The nanobody covered a patch of a Macrococcus universal stress protein made of exposed strands, neighboring helices and loops, with charged side chains scattered among hydrophobic ones.

Target sequence: MYQSVVIAVDGSDNSFRAAKEVLKINAMKYTLLSIVSHEDSKDAVLHSETSSVDQRKSLIQPIIEEYENNDITYEVRIEHGVPKDKIIQIGNTHEYDLLVIGTRGLNAFQEMVMGSVSHKVVKEVHIPVMVVK

Starting nanobody: QVQLQESGGGLVQAGGSLRLSCAASGSIPSIRITGWYRQAPGKQRELVAVINKKKTNYADSVKGRFTISRDNAKNTVYLQMDSLRPEDTAVYYCNATDKALGGEAYWGQGTQVTVSS

The predicted pose of the binder on its target:
């Protein structure tokens, strides 16, 4: 049984599918990790009404509802930075004993770009990684 | 502003017992205390015990020795720690989430538990 599982989620259908698939694994606690990119997000445009954190939480709300409906012990973790770098950094703190990522819905990546992001994470993270296709 | 208040830590001899308590300051009904973590010297922070409604679960290293419970009237979560060993020496943190804020976690300042041989 895993103790603490972290799942990288970005509101895509594939990240949602990964977050559901991981529930088939026994774990004490699940952490939904969402990374807000600091690249020129449009929230820096004039008259932004919603923080990028609030927008990110809204995008993952369907996952949160799924976890609530299934009485899952979970938390949400919001971090800022470049997704691949931050995921590797967090995985290598060893705070978690499994990292879960999806391969087909990480942003608008093409199949080749998806391979490069997942490849870097798998190569550089020192805890077990579960890739959901 | 929500603050988690941990208490009950201290120095105890091996084989002894301690009871940790965690309560959230203020009356915010969306706050849910979910469990306990610990961080020993030279080790990463690890999950010890969780409580969700009436379900509990424990790390293998403490199963059978530690018991997590909730007093709903006081909105307080306890960690009863029996048969303590020197390897249980750590700073213990309680953890909570706030559903109104999308489930983000809150942490206490931690309470030191030291188990002498």
């Amino acid at each position: 049984m895993y103790q603490s599982v972290v799942i990288a989620v970005d509101g895509s259908d594939n990240s949602f599918r990964a977050a559901k698939e991981v529930l088939k694994i026994n774990a004490m606690k699940y952490t939904l990790l969402s990374i807000v990119s600091h690249e020129d997000s449009k929230d820096a445009v004039l008259h932004s009404e919603t923080s990028s954190v609030d927008q990110r939480k809204s995008l993952i709300q369907p996952i949160i509802e799924e976890y609530e409906n299934n009485d899952i012990t979970y938390e949400v973790r919001i971090e800022h930075g470049v997704p691949k770098d931050k995921i590797i950094q967090i995985g290598n703190t060893h705070e978690y004993d499994l990292l879960v990522i999806g391969t087909r819905g990480l942003n608008a990546f093409q199949e080749m770009v998806m391979g490069s992001v997942s490849h870097k994470v798998v190569k550089e993270v020192h805890i077990p990684v579960m890739v959901v296709k | 502003q929500v603050q988690l208040q941990e208490s009950g830590g201290g120095l105890v001899q091996a084989g002894g017992s301690l009871r940790l308590s965690c309560a959230a300051s203020g009356s915010i009904p969306s706050i849910r205390i979910t469990g306990w973590y610990r961080q020993a010297p030279g080790k990463q922070r690890e999950l010890v015990a969780v409580i969700n409604k009436k379900k509990t679960n424990y790390a293998d290293s403490v199963k059978g020795r530690f018991t997590i419970s909730r007093d709903n009237a006081k909105n307080t979560v306890y960690l009863q720690m029996d048969s303590l060993r020197p390897e249980d020496t750590a700073v213990y943190y309680c953890n909570a989430t706030d559903k109104a804020l999308g489930g983000e976690a809150y942490w206490g300042q931690g309470t030191q538990v030291t188990v002498s041989s």

Every structure and binding outcome here was computed, and none was measured. Numbering runs sequentially along each chain, without an antibody scheme. Each mutant was built on, and compared with, the incumbent, meaning the best design up to then.

The first substitution was Pro29 to Ser in CDR1, where the proline had no stable contact with the target. Predicted affinity stayed about level with the starting design. Serine found no partner either, which probably explains the indifference.

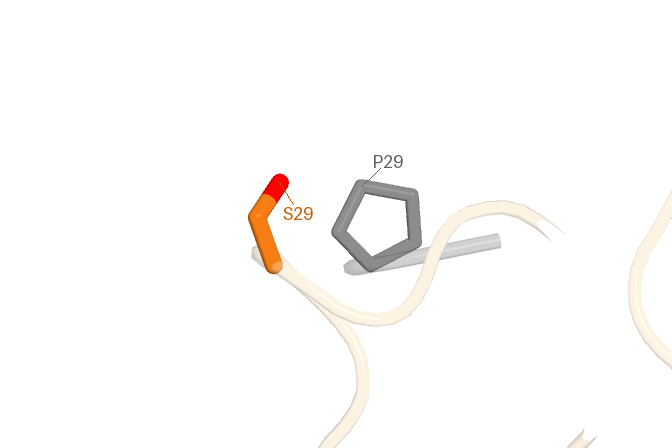
Pro29 to Ser, with no target residue near enough to draw; close-ups show the old side chain gray, the new one orange and target residues blue. In every panel, a dashed line is a polar contact in that particular model; a bond that most other predictions lack is treated as absent in the text.

Tyr58 to Lys replaced a CDR2 residue that brushed the target's Met1 and Met28. The modelled grip was essentially unchanged. Lysine still grazed Met28, so the aromatic ring had apparently contributed little.

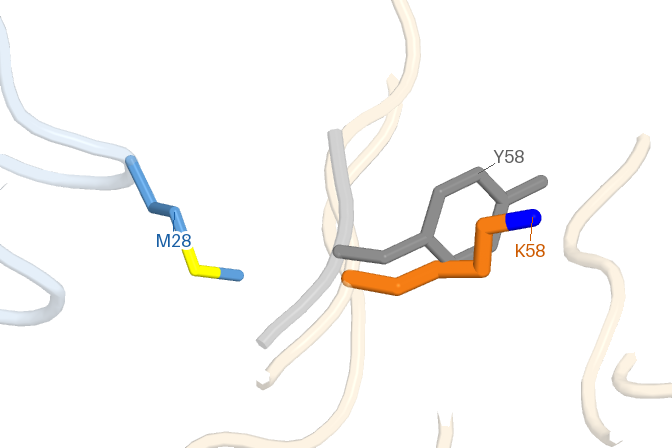
Tyr58 to Lys, beside target Met28.

In CDR3, Asn95 to Arg exchanged a side chain that hydrogen-bonded to the target's Lys29. Predicted binding was reduced. Arginine formed a salt bridge with target Glu75 but brought its positive charge near Lys29, and the bridge from binder Arg32 to target Glu68 disappeared. Repulsion and extra bulk plausibly outweighed the new pairing.

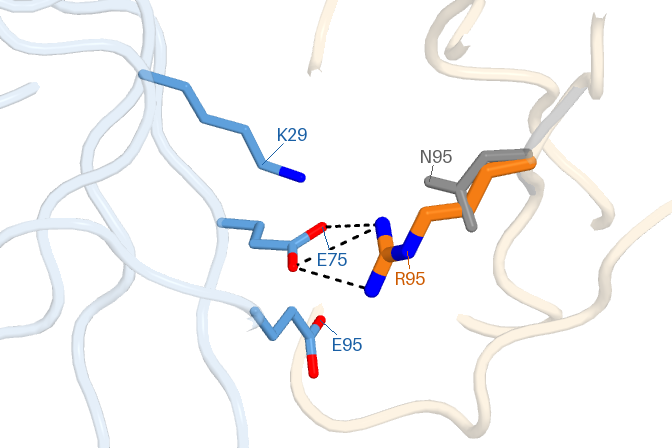
Asn95 to Arg, with target Lys29, Glu75 and Glu95, the old binder laid onto the new pose.

Leu101 to Tyr altered a CDR3 residue whose backbone hydrogen-bonded to the target's Lys57. Complex formation was predicted to be largely unaffected. Tyrosine only skimmed Lys57 and the bond was gone, suggesting that it was dispensable.

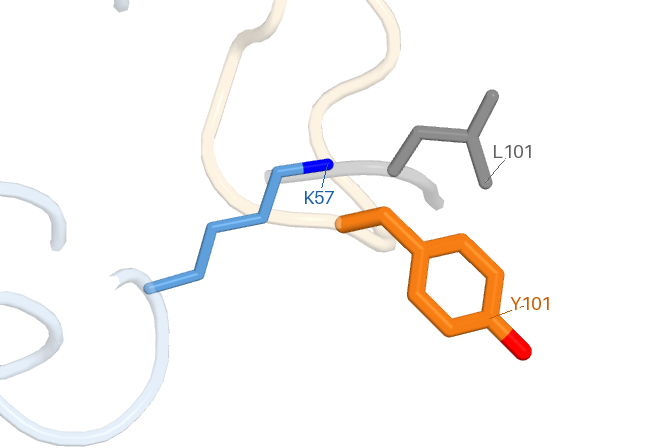
Leu101 to Tyr, beside target Lys57.

Ala105 to Gly removed a CDR3 methyl group that rested against the target's Glu75. Predicted affinity rose, and this mutant became the incumbent. Gly105 made a main-chain hydrogen bond with the backbone of target Val76, while framework Gln44 lost touch with target His94. Without a side chain, the loop could probably settle closer to the exposed strand.

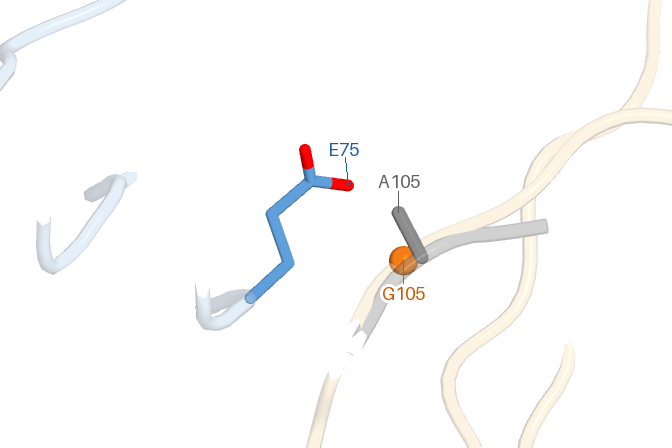
Ala105 to Gly, beside target Glu75.

Ser30 to Gly changed a CDR1 residue with no lasting target contact. The computed grip stayed much as it was. Glycine also engaged nothing, and although binder Gln44 regained target His94, that contact seemed to matter little.

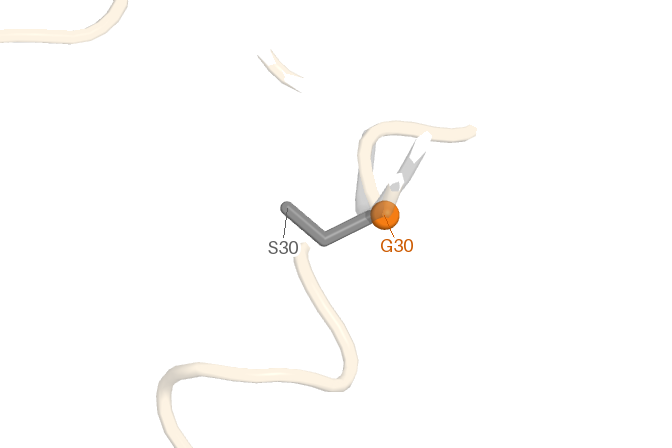
Ser30 to Gly, with no target residue near enough to draw.

Gly105 to Asp revisited the position now bonded to the backbone of target Val76. Predicted binding fell sharply. Aspartate lost that bond and placed a carboxylate near target Glu75, while binder Lys99 displaced Arg32 as the salt-bridge partner of target Glu68. Crowding and charge repulsion likely combined at a site where even alanine had fared worse than glycine.

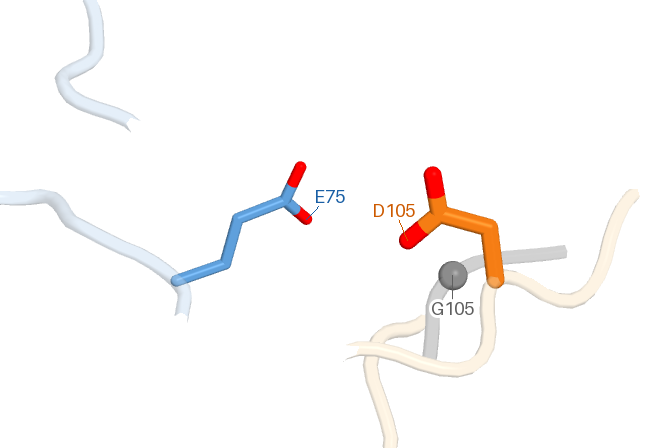
Gly105 to Asp, beside target Glu75, the old binder laid onto the new pose.

Thr34 to Asn swapped a CDR1 residue in only glancing contact with the target's Lys29 and Thr73. The model favored complex formation, making this the new incumbent, with Gly105 retained. Asparagine nestled against Thr73. Nearby, binder Tyr37 met target Lys29, the backbone of binder Lys53 bonded to target Asp71, and binder Thr97 traded its contact with target Glu75 for a hydrogen bond to the Tyr74 backbone. The small amide seems to have helped its neighbors seat.

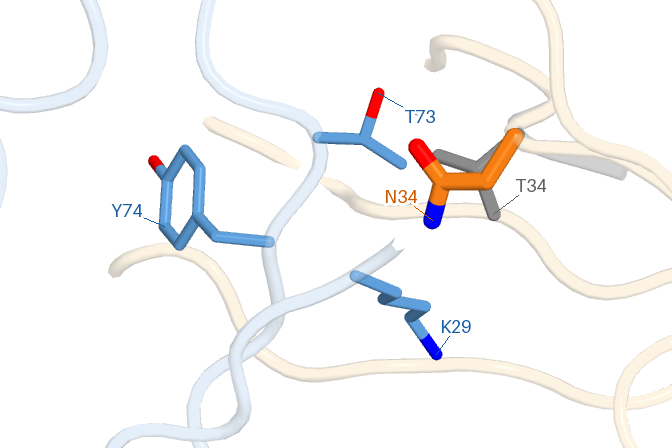
Thr34 to Asn, with target Lys29, Thr73 and Tyr74.

Lys99 to Arg replaced a CDR3 side chain lying against the target's Glu68. Expected affinity hardly moved. Arginine made the same contact, as one might anticipate from another long, positive residue.

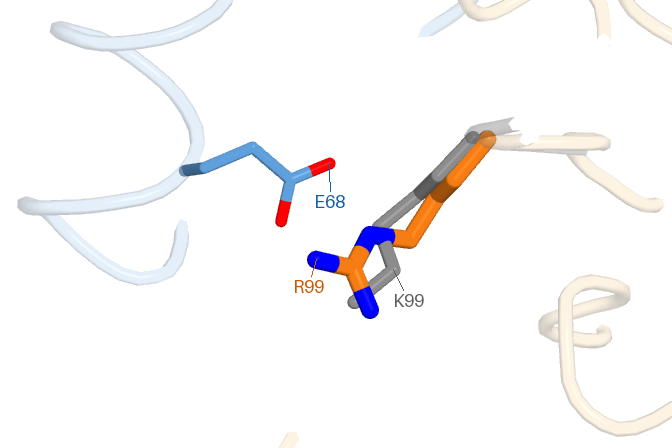
Lys99 to Arg, beside target Glu68.

Gly103 to Leu added bulk to a CDR3 residue sharing a backbone hydrogen bond with target Val76. The predicted hold was about the same. Leucine kept the bond and leaned on the target's Ile64, Tyr74 and Val76, but the Tyr37 contact with Lys29 and the Thr97 bond to Tyr74 were lost. Those losses may have cancelled the hydrophobic gain.

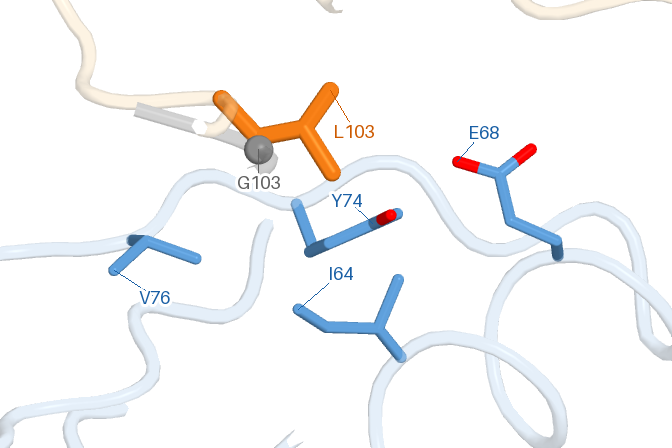
Gly103 to Leu, with target Ile64, Glu68, Tyr74 and Val76.

Arg32 to Ser shortened the CDR1 side chain that formed the salt bridge with target Glu68. Modelled binding dropped steeply. Serine had no dependable partner, and the nanobody moved on the surface, pulling its Asn34 off target Thr73 and its Tyr37 off target Lys29. The bridge had probably anchored the orientation.

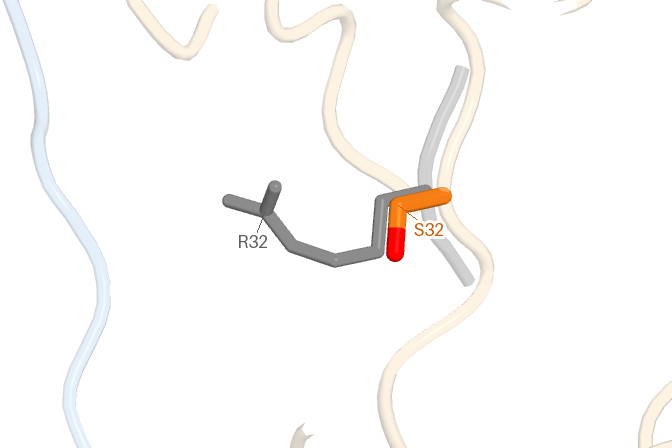
Arg32 to Ser, the old binder laid onto the new pose, with no target residue near enough to draw.

Gly102 to Glu changed a CDR3 residue that lightly touched the target's Lys57, Ile64 and Val76. The prediction strongly disfavored complex formation. Glutamate lay against Lys57 without forming a salt bridge, binder Glu104 stopped resting on that lysine, and Arg32 lost its bridge to Glu68. The loop may have needed glycine's compactness or flexibility, though the contacts did not settle which.

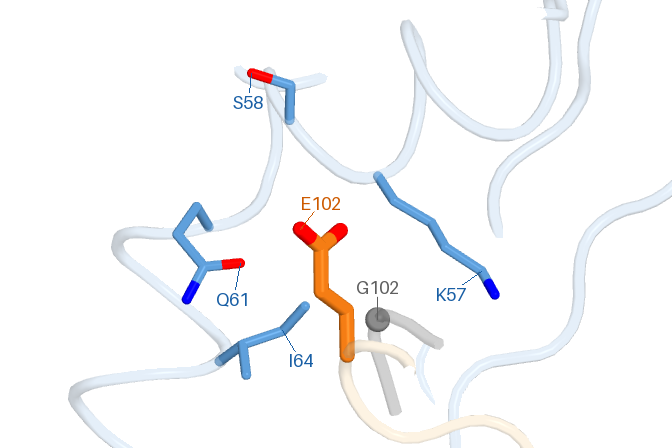
Gly102 to Glu, with target Lys57, Ser58, Gln61 and Ile64.

Glu104 to Leu replaced the CDR3 residue that lay along target Lys57 and formed a salt bridge with it. Computed affinity stayed near the incumbent's. Leucine contacted target Ile78 instead, and binder Leu101 lost its bond to Lys57. Hydrophobic contact may have compensated, or these polar links were worth little.

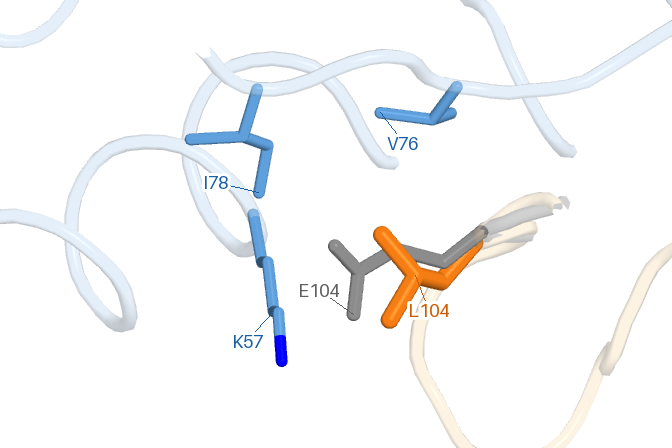
Glu104 to Leu, with target Lys57, Val76 and Ile78.

Leu101 to Met returned to the residue whose backbone bonded to target Lys57. The predicted grip held steady. Methionine preserved the bond, and together with the tyrosine result this suggested that the side chain mattered little.

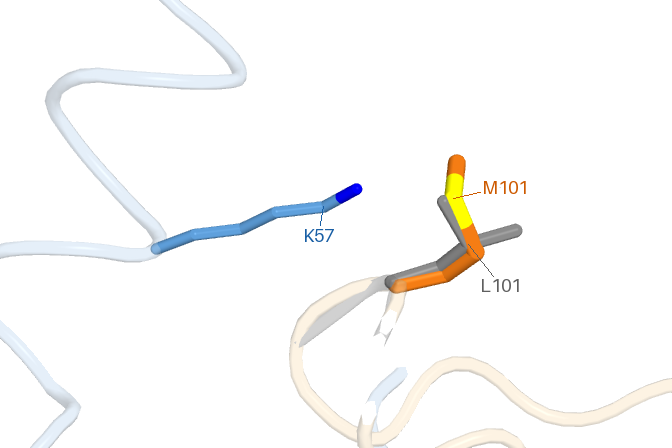
Leu101 to Met, beside target Lys57.

Asn34 to Gln lengthened the side chain resting on target Thr73 by one methylene. Predicted binding was greatly reduced. Glutamine kept no consistent contact and the nanobody repositioned, losing the links from its Tyr37 to target Lys29 and its Asn52 to target Asp71. Since the amide was retained, fit was the likely problem: threonine was tolerated, asparagine suited the space, and glutamine seemed too long.

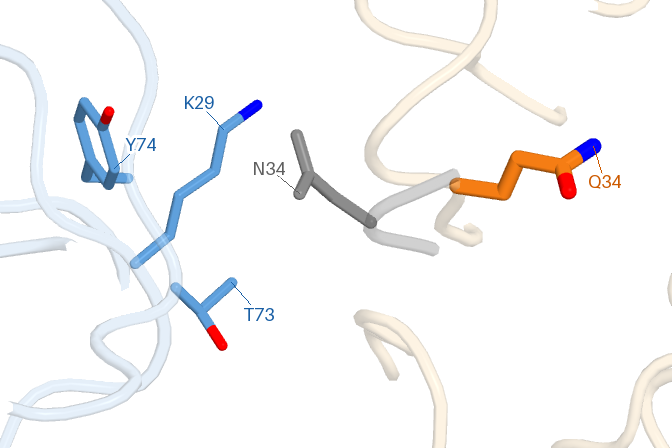
Asn34 to Gln, with target Lys29, Thr73 and Tyr74.

Arg32 to Glu reversed the charge of the residue paired with target Glu68. In the model, this heavily disfavored the complex. Glutamate found no partner, and binder Asn34 lost its contact with target Thr73. Because neutral serine had also fared badly, the missing arginine was probably explanation enough, without invoking repulsion.

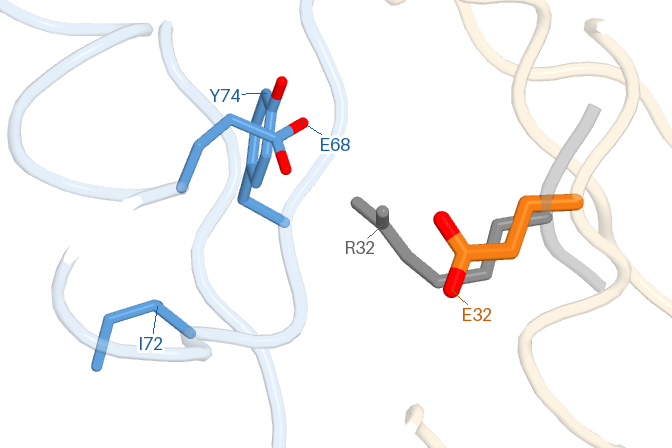
Arg32 to Glu, with target Glu68, Ile72 and Tyr74.

The best design overall carried Ala105 to Gly and Thr34 to Asn. Its predicted binding was far better than the starting nanobody's, with moderate confidence in the modelled interface.

Final nanobody: QVQLQESGGGLVQAGGSLRLSCAASGSIPSIRINGWYRQAPGKQRELVAVINKKKTNYADSVKGRFTISRDNAKNTVYLQMDSLRPEDTAVYYCNATDKALGGEGYWGQGTQVTVSS

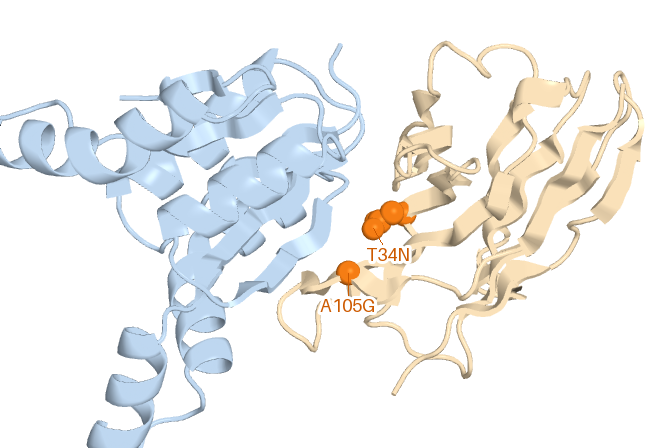
The whole final complex, target pale blue and binder pale orange, with the side chains that differ from the start as orange spheres.

Taken together, the predictions favored a binder lying close along the target's Asp71 to Val76 stretch. That meant arginine at binder position 32 to pair with target Glu68, a compact asparagine at 34 against target Thr73, and glycine at 105 bonding to the backbone of target Val76. Glycine was also preferred to glutamate at 102, and neutral asparagine to arginine at 95, between the target's Lys29 and Glu75. The binder's Leu47, Val50 and Asn57 covered target Met28, and its residues 52 to 54 bonded to target Asp71, though none was varied.

Binder positions 29, 30, 58, 99, 101, 103 and 104 accepted the substitutions tried without a predicted gain, even when hydrophobic contact was added. The predictions argued against giving up Arg32, lengthening residue 34, putting acidic side chains at 102 or 105, and placing a positive charge at 95 beside the target's Lys29.